# A nanobody against a bacterial PIN domain protein

The target is a PIN domain-containing protein from bacteria. The nanobody's site spans several helices and the loops between them, on a largely acidic surface interspersed with hydrophobic side chains.

Target sequence: MAKVYIETSIVSYLTARPSNNLIAAAWQKGTADWWETQRKRFSLYISEVVIEEAGRGDESAASRRLAILEDIEILQLDEKSVELSKALIGEGGIPKKALDDALHVAVSAVNRMDFLLTWNCRHIDNAEKKPKIRAIIENHGYHCPEIATPIELMGVYDDD

Starting nanobody sequence: QVQLVESGGGLVQPGRSLRLSCAASGYLLDYFWQAWYRQAPGKQRELVASIMRDGTINYADSVKGRFTISRDNGKNTVYLQMNSLKPEDTAVYYCNVLRPVYWGQGTQVTVSS

Predicted complex (target, then binder):
């Protein structure tokens, strides 16, 4: 089965209260649909970075986010991932203020994920930044996962 | 593997001080928040103090002004300086990195006459 890294924004949209912002509500709906109908097609992974982010803030909200993650395999942050994250920042793929975003990308590449599932369109799933992110990862000897939103990873039935 | 080793607990008289240390193996302290929790007999484990990656510090109301959390990233060690100890501070103190993942085995602090 293909390996999908679940980035923290996915968990946030799964557990957030319904929004009256139209775009946020659509992303909440798209995330819930992917989670309910598509996730069993894949081997799911998170990392220690996801757990760190999910544990922040209000204790009640953090507990709900952590509960969603309880049965998902956790990738450990290792030296290779830290080194690649520094390269992503130092070579201009991800800004230094976004260390956690660089860590998500690095962990997913080092651990050979097929997909990185995210709503972070500013620093991760950004069409202007992805070519440089991919180049940095590949120049360091890793395969870059396909970075996608939940809507982009919905199954399409063909009559096979 | 990440290991957390607490030290510095013991039996002390009220009003005295203790300094707890938590030595972490590996390089987790630069990337994750650290915390001290405590658990008294028959009570739930409670947060005592936390320090975020950016240096932001939080304390439980019951220990503010008496306890100080700090860390030395060069030694991969986080500290809890406990001053003006009271009998109600008696508990097992746990070092925590990355809730809920890494916990130390705990060190006993007993404050008694």
């Amino acid at each position: 089965m293909a390996k999908v890294y679940i980035e923290t924004s996915i968990v946030s949209y799964l557990t957030a209260r319904p929004s009256n912002n139209l775009i946020a509500a659509a992303w909440q709906k798209g995330t819930a649909d992917w989670w309910e109908t598509q996730r069993k097609r894949f081997s799911l992974y998170i990392s220690e970075v996801v757990i760190e982010e999910a544990g922040r803030g209000d204790e009640s909200a953090a507990s709900r986010r952590l509960a969603i993650l309880e049965d998902i395999e956790i990738l450990q942050l290792d030296e290779k991932s830290v080194e690649l994250s520094k390269a992503l920042i130092g070579e201009g793929g991800i800004p230094k203020k976004a260390l956690d975003d660089a860590l998500h990308v690095a962990v997913s590449a080092v651990n050979r994920m097929d997909f990185l599932l995210t709503w972070n369109c500013r620093h991760i799933d950004n069409a202007e930044k992805k070519p440089k992110i991919r180049a940095i990862i590949e120049n360091h000897g890793y395969h870059c996962p396909e970075i996608a939103t939940p809507i982009e990873l919905m199954g399409v039935y063909d009559d096979d | 593997q990440v290991q957390l080793v607490e030290s510095g607990g013991g039996l002390v008289q009220p009003g005295r001080s203790l300094r707890l240390s938590c030595a972490a193996s590996g390089y987790l302290l630069d990337y994750f928040w650290q915390a001290w929790y405590r658990q008294a007999p028959g009570k739930q484990r409670e947060l005592v103090a936390s320090i975020m990656r950016d240096g932001t510090i939080n304390y439980a109301d019951s220990v503010k002004g008496r306890f100080t959390i700090s860390r030395d990233n060069g030694k991969n060690t986080v500290y809890l300086q406990m001053n003006s100890l009271k009998p109600e501070d008696t508990a097992v103190y746990y070092c925590n990195v990355l809730r809920p993942v890494y916990w130390g085995q705990g060190t006993q602090v007993t404050v008694s006459s």

Nothing here is measured in a lab: structures and outcomes alike are computational predictions. Residues are numbered sequentially along each chain, without an antibody numbering scheme.

In the starting model, the binder's CDR1 rests Tyr31 on target Leu77 and Val82, and Phe32 on target Glu48, Glu52 and Leu77. CDR2 lies near target Arg56 and Asp100, while CDR3 meets target Glu48, Ile51, Glu52 and Gln76. Each trial alters the parent sequence, meaning the best design so far, and is compared with it.

## The loops around target Glu48 and Glu52

Trial 1. R53S/L98F in the binder is expected to lower affinity for the target sharply. In the parent, binder Arg53 in CDR2 forms a salt bridge with target Asp100, although it also lies near the like-charged target Arg56. Binder Leu98 in CDR3 fits against target Glu48, Ile51 and Glu52. The variant cannot be placed reliably, so its contacts are unknown. Serine cannot keep the salt bridge, and a phenyl ring may be too bulky for the leucine's space, but the two effects cannot be separated. The parent is kept.

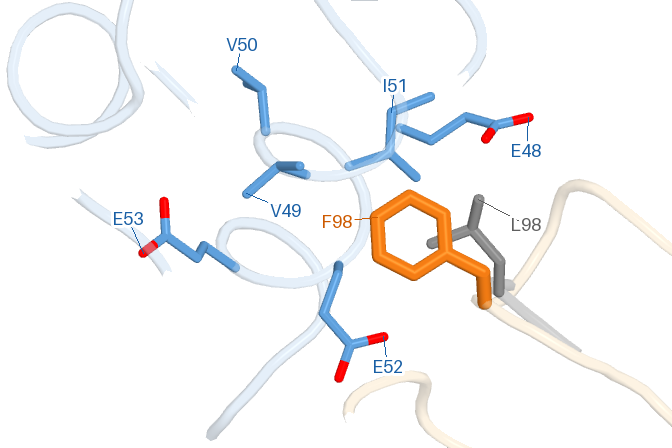
L98F laid onto the parent's pose beside target Glu48, Ile51 and Glu52, with the old side chain in gray, the new one in orange and target residues in blue. Throughout, dashed lines are the polar contacts of just the one model drawn; the text counts only contacts that most of the models share.

Trial 2. In simulations of the complex, the W33K/V101R variant is predicted to bind more favorably than the parent sequence. Binder Val101 in CDR3 only grazes target Ile51, whereas arginine forms a salt bridge with target Glu48 and lies against Ile74. In CDR1, Lys33 gives up the tryptophan's packing on target Glu52 but keeps the backbone hydrogen bond to it. The backbone of binder Gly26 also gains a hydrogen bond to target Gln76. A long, positive side chain plausibly suits this mixed acidic and nonpolar patch, though neither substitution is tested alone. Both are carried forward.

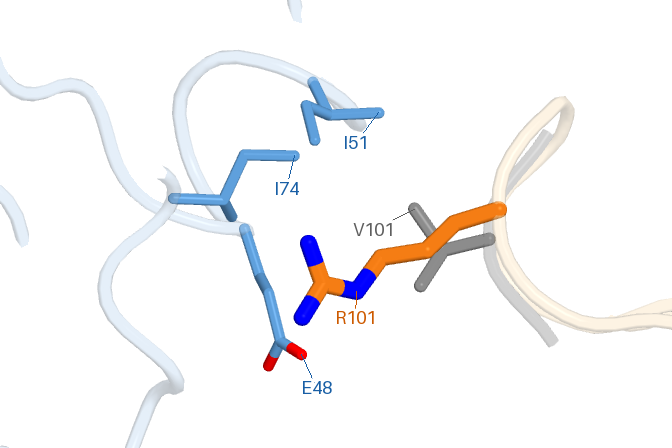
V101R with target Glu48, Ile51 and Ile74.

Trial 3. Judged against the parent sequence, G26N/Y102L confers greatly diminished predicted binding. The parent has hydrogen bonds from the binder's Gly26 backbone to target Gln76 and from its CDR3 Tyr102 to target Glu48, while the variant has no dependable binding arrangement. Leucine lacks the tyrosine's hydroxyl, and asparagine may restrict a backbone shape that glycine allows. Either could be responsible, and both are dropped.

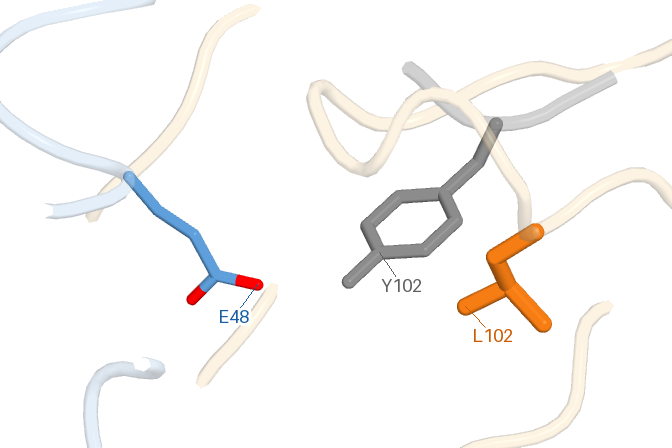
Y102L with target Glu48.

## CDR1 and the surface around target Leu77

Trial 4. Carrying F32K, the modelled complex appears far less stable than the parent's. Binder Phe32 spans target Glu48, Glu52 and Leu77, and with lysine there the model finds no convincing placement. Two nearby glutamates might seem to invite a positive charge, but their side chains also have nonpolar stems. The likely need is a broad hydrophobic face to cover those stems and the leucine. Phe32 stays.

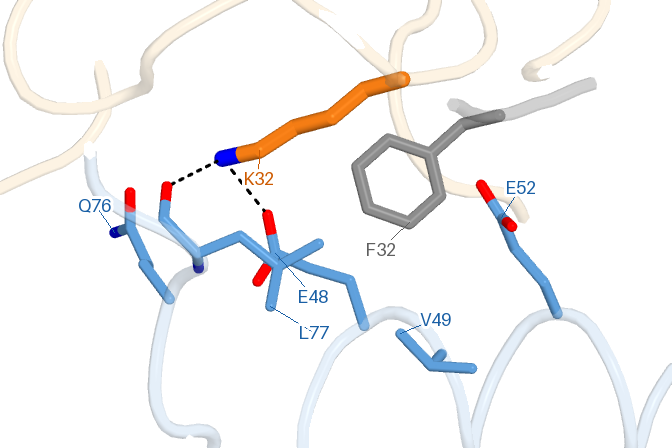
F32K with target Glu48, Glu52 and Leu77.

Trial 5. F32D in the binder is expected to weaken affinity severely. The ring's contacts with target Glu48, Glu52 and Leu77 are again at stake, and no trustworthy pose emerges. Aspartate would put a negative charge between two others. Since lysine also fares badly, loss of the ring is the simpler shared explanation, with repulsion a possible added cost. The parent is unchanged.

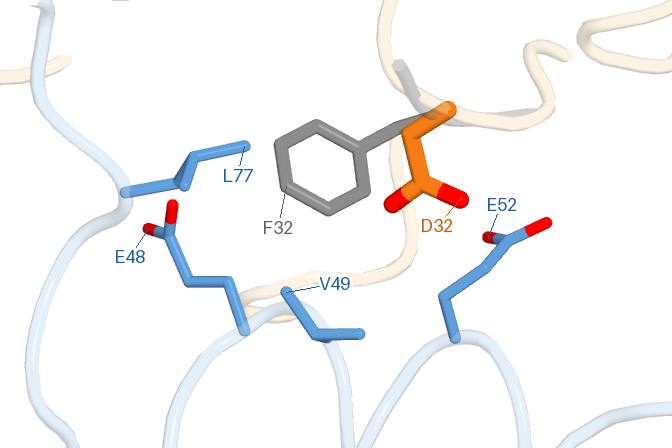
F32D laid onto the parent's pose, with target Glu48, Val49, Glu52 and Leu77.

Trial 6. In simulations, the L28R variant is predicted to bind much less favorably than the parent sequence. Binder Leu28 in CDR1 sits against target Leu77 and Asp78, whereas the arginine variant's position is too uncertain to assign contacts. A long, charged side chain may fit poorly where a compact nonpolar one covers the target's leucine, even with acidic residues close by. Leu28 is retained.

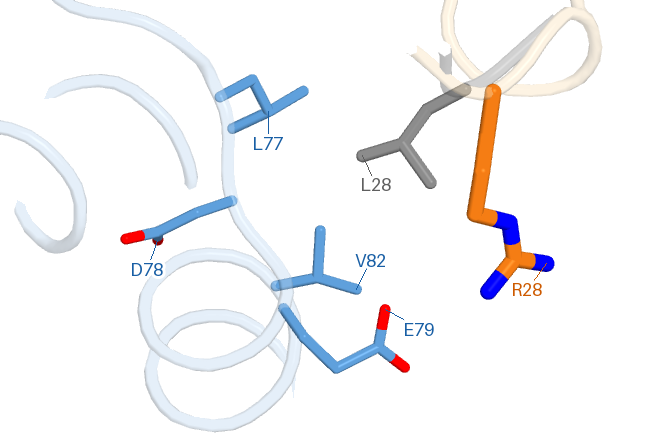
L28R with target Leu77, Asp78, Glu79 and Val82.

## Target Glu52 and the margins of the site

Trial 7. Relative to the parent sequence, K33T/R99N is predicted to confer improved binding. Binder Thr33 keeps the backbone hydrogen bond to target Glu52 and adds a second through its side chain, whose short reach holds a hydroxyl close to the backbone. In CDR3, Arg99 gives up a salt bridge with target Glu59, and Asn99 only brushes target Ile51.

Elsewhere, binder Met52 settles against target Arg56 and binder Arg101 against target Ile51, while binder Gly26 and Leu28 lose their contacts with the target's Gln76 to Asp78 stretch. The added hydrogen bond is a plausible source of the gain, but the change at position 99 may also help the loops settle. Both substitutions are carried forward.

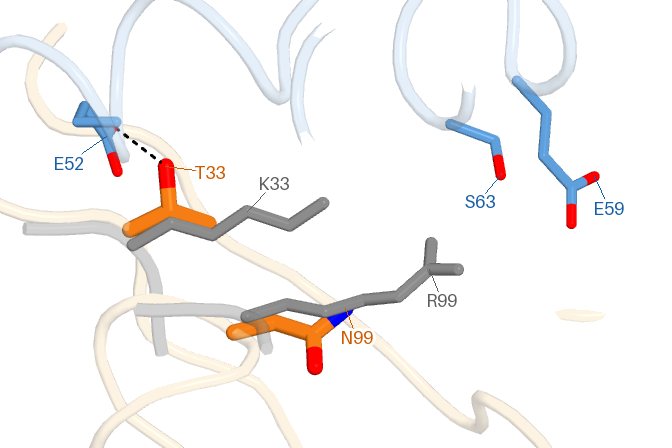
K33T/R99N with target Glu52, Glu59 and Ser63.

Trial 8. With L28I/I57T, the computed complex appears about as stable as the parent's. Binder Leu28 has no persistent contact in this parent, and isoleucine picks one up with target Leu77. Position 57 in CDR2 makes no lasting contact as either residue. Position 28 seems to tolerate another nonpolar side chain of the same size, but the added contact brings no evident benefit. Neither substitution is kept.

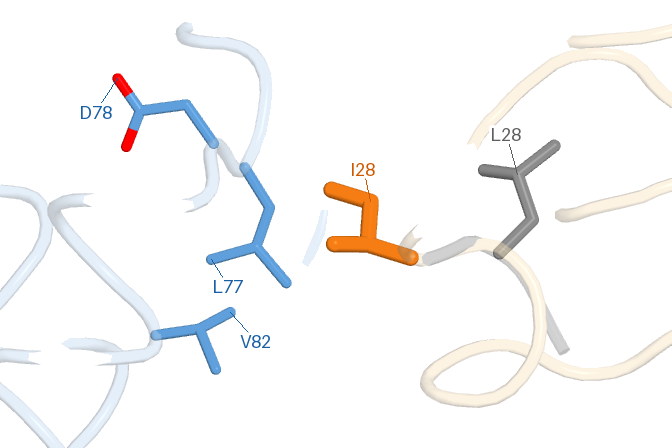
L28I with target Leu77, Asp78 and Val82.

## CDR3 and the surface around target Ile51

Trial 9. T33S/R101V in the binder is expected to reduce affinity by a large margin. Binder Ser33 preserves both hydrogen bonds to target Glu52. Valine at 101, however, exchanges the arginine's salt bridge to target Glu48 and its packing against Glu48, Ile51 and Ile74 for a glancing contact with Ile51. Binder Met52 also leaves target Arg56. The contacts point to the shorter side chain at 101 as the main cost, although a role for the threonine's methyl group is not excluded. The parent stands.

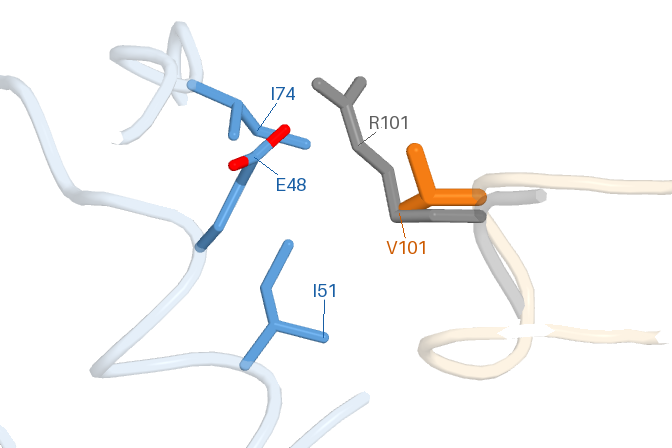
R101V with target Glu48, Ile51 and Ile74.

Trial 10. In the simulated complex, the P100K variant is predicted to bind less favorably than the parent sequence. Binder Pro100 makes only slight contact with target Ile51, and lysine finds no steady partner. Its neighbors Arg101 and Tyr102 lose their salt bridge and hydrogen bond to target Glu48, and binder Met52 parts from target Arg56. New packing of binder Tyr27 on target Glu48, and of binder Leu28 on target Leu77 and Asp78, does not compensate. Proline probably helps by holding the CDR3 backbone in shape, and it is retained.

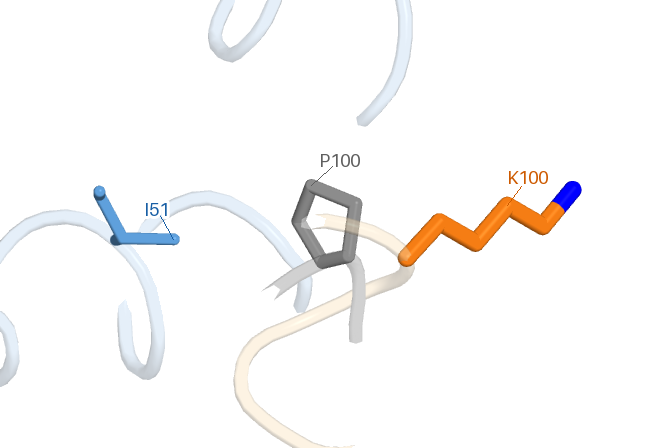
P100K with target Ile51.

Trial 11. Judged against the parent sequence, L98H/Y102N confers much weaker predicted binding. Binder Leu98 nestles against target Glu48, Ile51 and Glu52, but histidine merely skims the latter two. Binder Asn102 loses both the tyrosine's hydrogen bond and its packing with target Glu48. Binder Arg101 also loses its salt bridge and its packing on target Ile51, and binder Met52 loses its contact, although Gly26 and Leu28 regain theirs. The two more polar residues seem unable to keep CDR3 seated on the target helix, with the share of each unknown. Both are discarded.

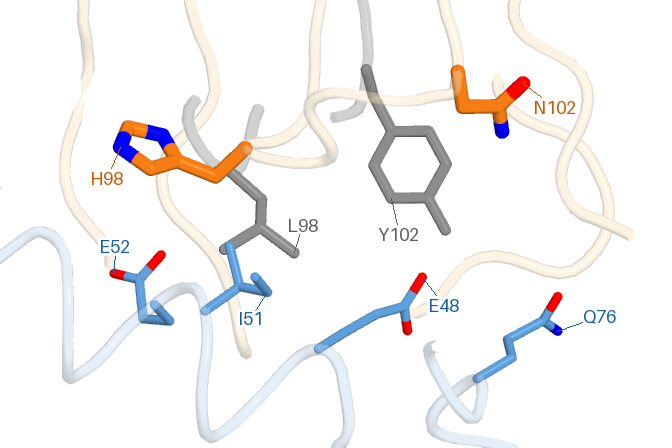
L98H/Y102N with target Glu48, Ile51, Glu52 and Gln76.

Trial 12. Carrying F32D/R101D, the predicted complex appears far less stable than the parent's. Binder Phe32 and Arg101 both touch target Glu48 in the parent, and between them cover target Ile51, Glu52, Ile74 and Leu77. The variant yields no reliable pose. Two aspartates would remove that packing and bring negative charge to an acidic surface. F32D is already very damaging alone in an earlier parent, so this says little about R101D itself. The parent is kept.

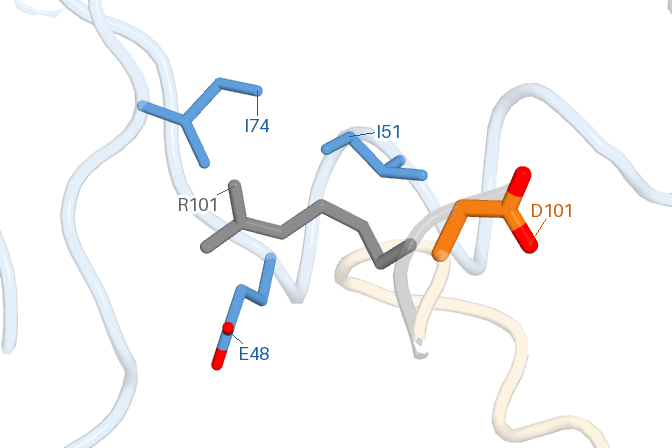
R101D laid onto the parent's pose, with target Glu48, Ile51 and Ile74.

## Aromatic positions and their neighbors in CDR1 and CDR3

Trial 13. Y31L in the binder is expected to leave affinity essentially intact. In this parent, binder Tyr31 lies across target Leu77, Val82, Leu99 and Leu103. Leucine makes only light contact with the first two, while binder Leu28 regains target Leu77. That recovery may offset the loss, or the tyrosine may contribute less than its broad footprint suggests. With no clear gain, Tyr31 stays.

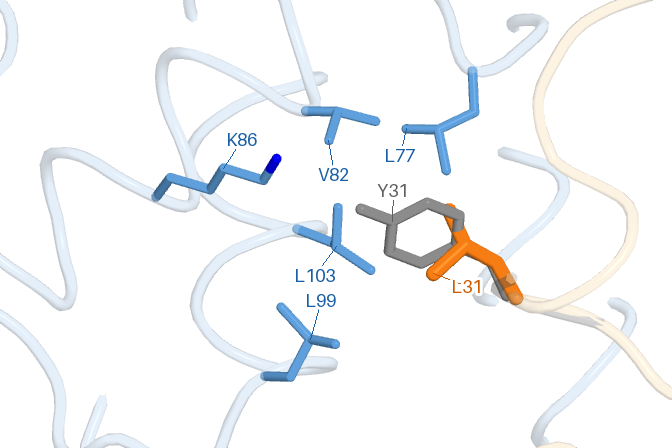
Y31L with target Leu77, Val82, Lys86, Leu99 and Leu103.

Trial 14. In simulations, the F32Y/Y102W variant is predicted to bind far less favorably than the parent sequence. Both original binder rings press against target Glu48, and Tyr102 also hydrogen bonds to it. The variant cannot be positioned with confidence. A hydroxyl added at 32 may crowd a close fit, while tryptophan at 102 is bulkier and moves the hydrogen bond donor. Aromatic character alone appears insufficient at one or both positions, and neither substitution is kept.

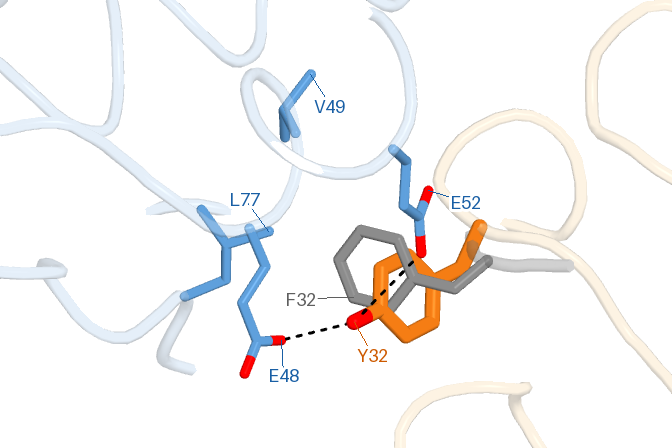
F32Y with target Glu48, Val49, Glu52 and Leu77.

Trial 15. Compared with the parent sequence, L29F is predicted to confer improved binding. Binder position 29 in CDR1 has no steady target contact as either leucine or phenylalanine. Nearby, binder Gly26 recovers its backbone hydrogen bond to target Gln76, and binder Leu28 returns to target Leu77 and Asp78. Meanwhile binder Tyr31 leaves target Leu99, and binder Arg101 and Tyr102 lose their polar bonds to target Glu48. The larger side chain may reshape CDR1 from within, but a similar exchange of contacts accompanies the loss in trial 10, so contacts alone do not explain the gain. L29F is carried forward.

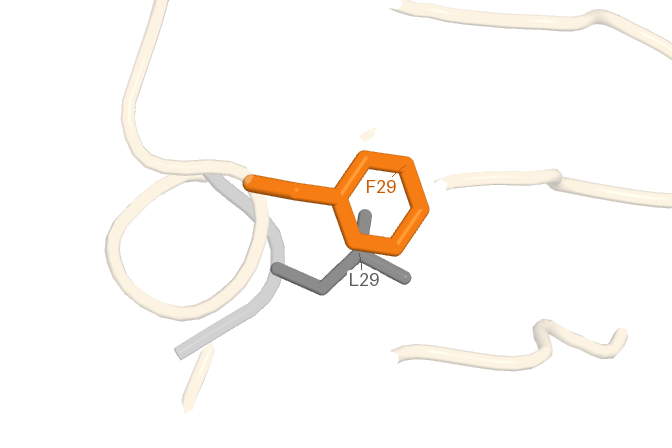
L29F, with no target residue close enough to be drawn.

Trial 16. Carrying N99S, the modelled complex appears about as stable as the parent's. Asparagine and serine at this CDR3 position both just reach target Ile51 and Leu66. Swapping one small polar residue for another seems to matter little at so light a contact, and Asn99 stays.

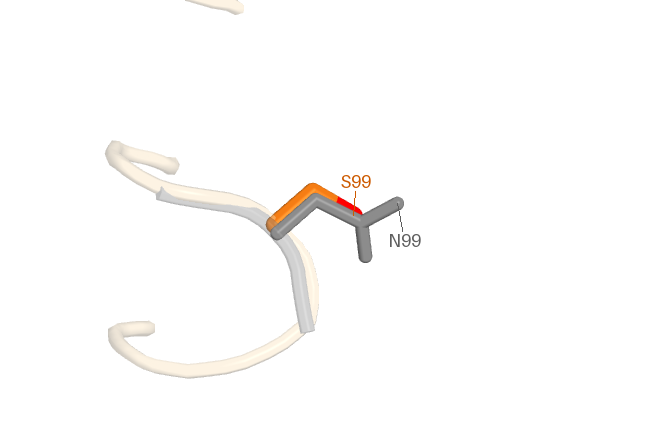
N99S, with no target residue near enough to appear.

## The whole interface

The best design carries L29F/W33T/R99N/V101R relative to the start, and its predicted binding is far better.

Final sequence: QVQLVESGGGLVQPGRSLRLSCAASGYLFDYFTQAWYRQAPGKQRELVASIMRDGTINYADSVKGRFTISRDNGKNTVYLQMNSLKPEDTAVYYCNVLNPRYWGQGTQVTVSS

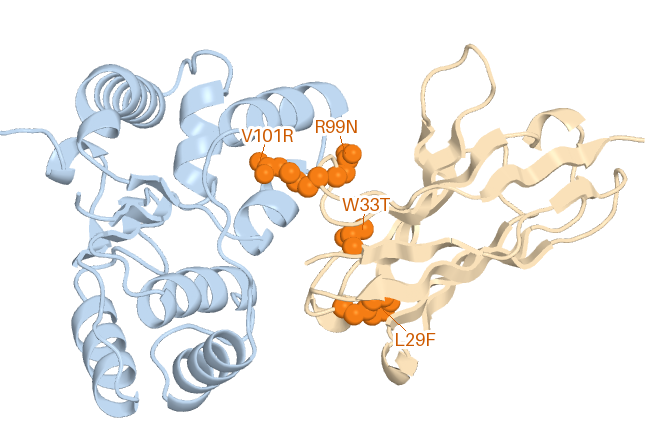
The whole final complex, with the target in pale blue, the binder in pale orange and side chains that differ from the start as orange spheres.

The predictions favor a binder that closely covers target Glu48, Ile51 and Glu52 and extends onto Leu77. In CDR1, the clearest preference is phenylalanine at 32. Beside it, the favored design has a small hydroxyl-bearing residue at 33, bonded to target Glu52 through both backbone and side chain. Position 28 suits a nonpolar residue, position 31 accepts tyrosine or leucine, and phenylalanine at 29 appears to help indirectly.

In CDR3, the predictions favor proline at 100 and, on evidence from paired substitutions, leucine at 98, arginine at 101 and tyrosine at 102. The arginine's reach may matter as much as its charge: in the final model it has no salt bridge to target Glu48, but lies along target Ile51, Glu70 and Ile74 and hydrogen bonds to the backbone of Leu69. Position 99 accepts asparagine or serine. Binder Gly26 and Arg53, which bond to target Gln76 and Asp100, are reasonable to preserve, though neither is varied alone.

The predictions disfavor charged residues at binder positions 28 and 32, lysine in place of Pro100, and enlarging the rings at 32 and 102 together. Although the site is acidic, adding positive charge is no general route to better predicted binding, and the models favor keeping nonpolar packing and loop shape intact.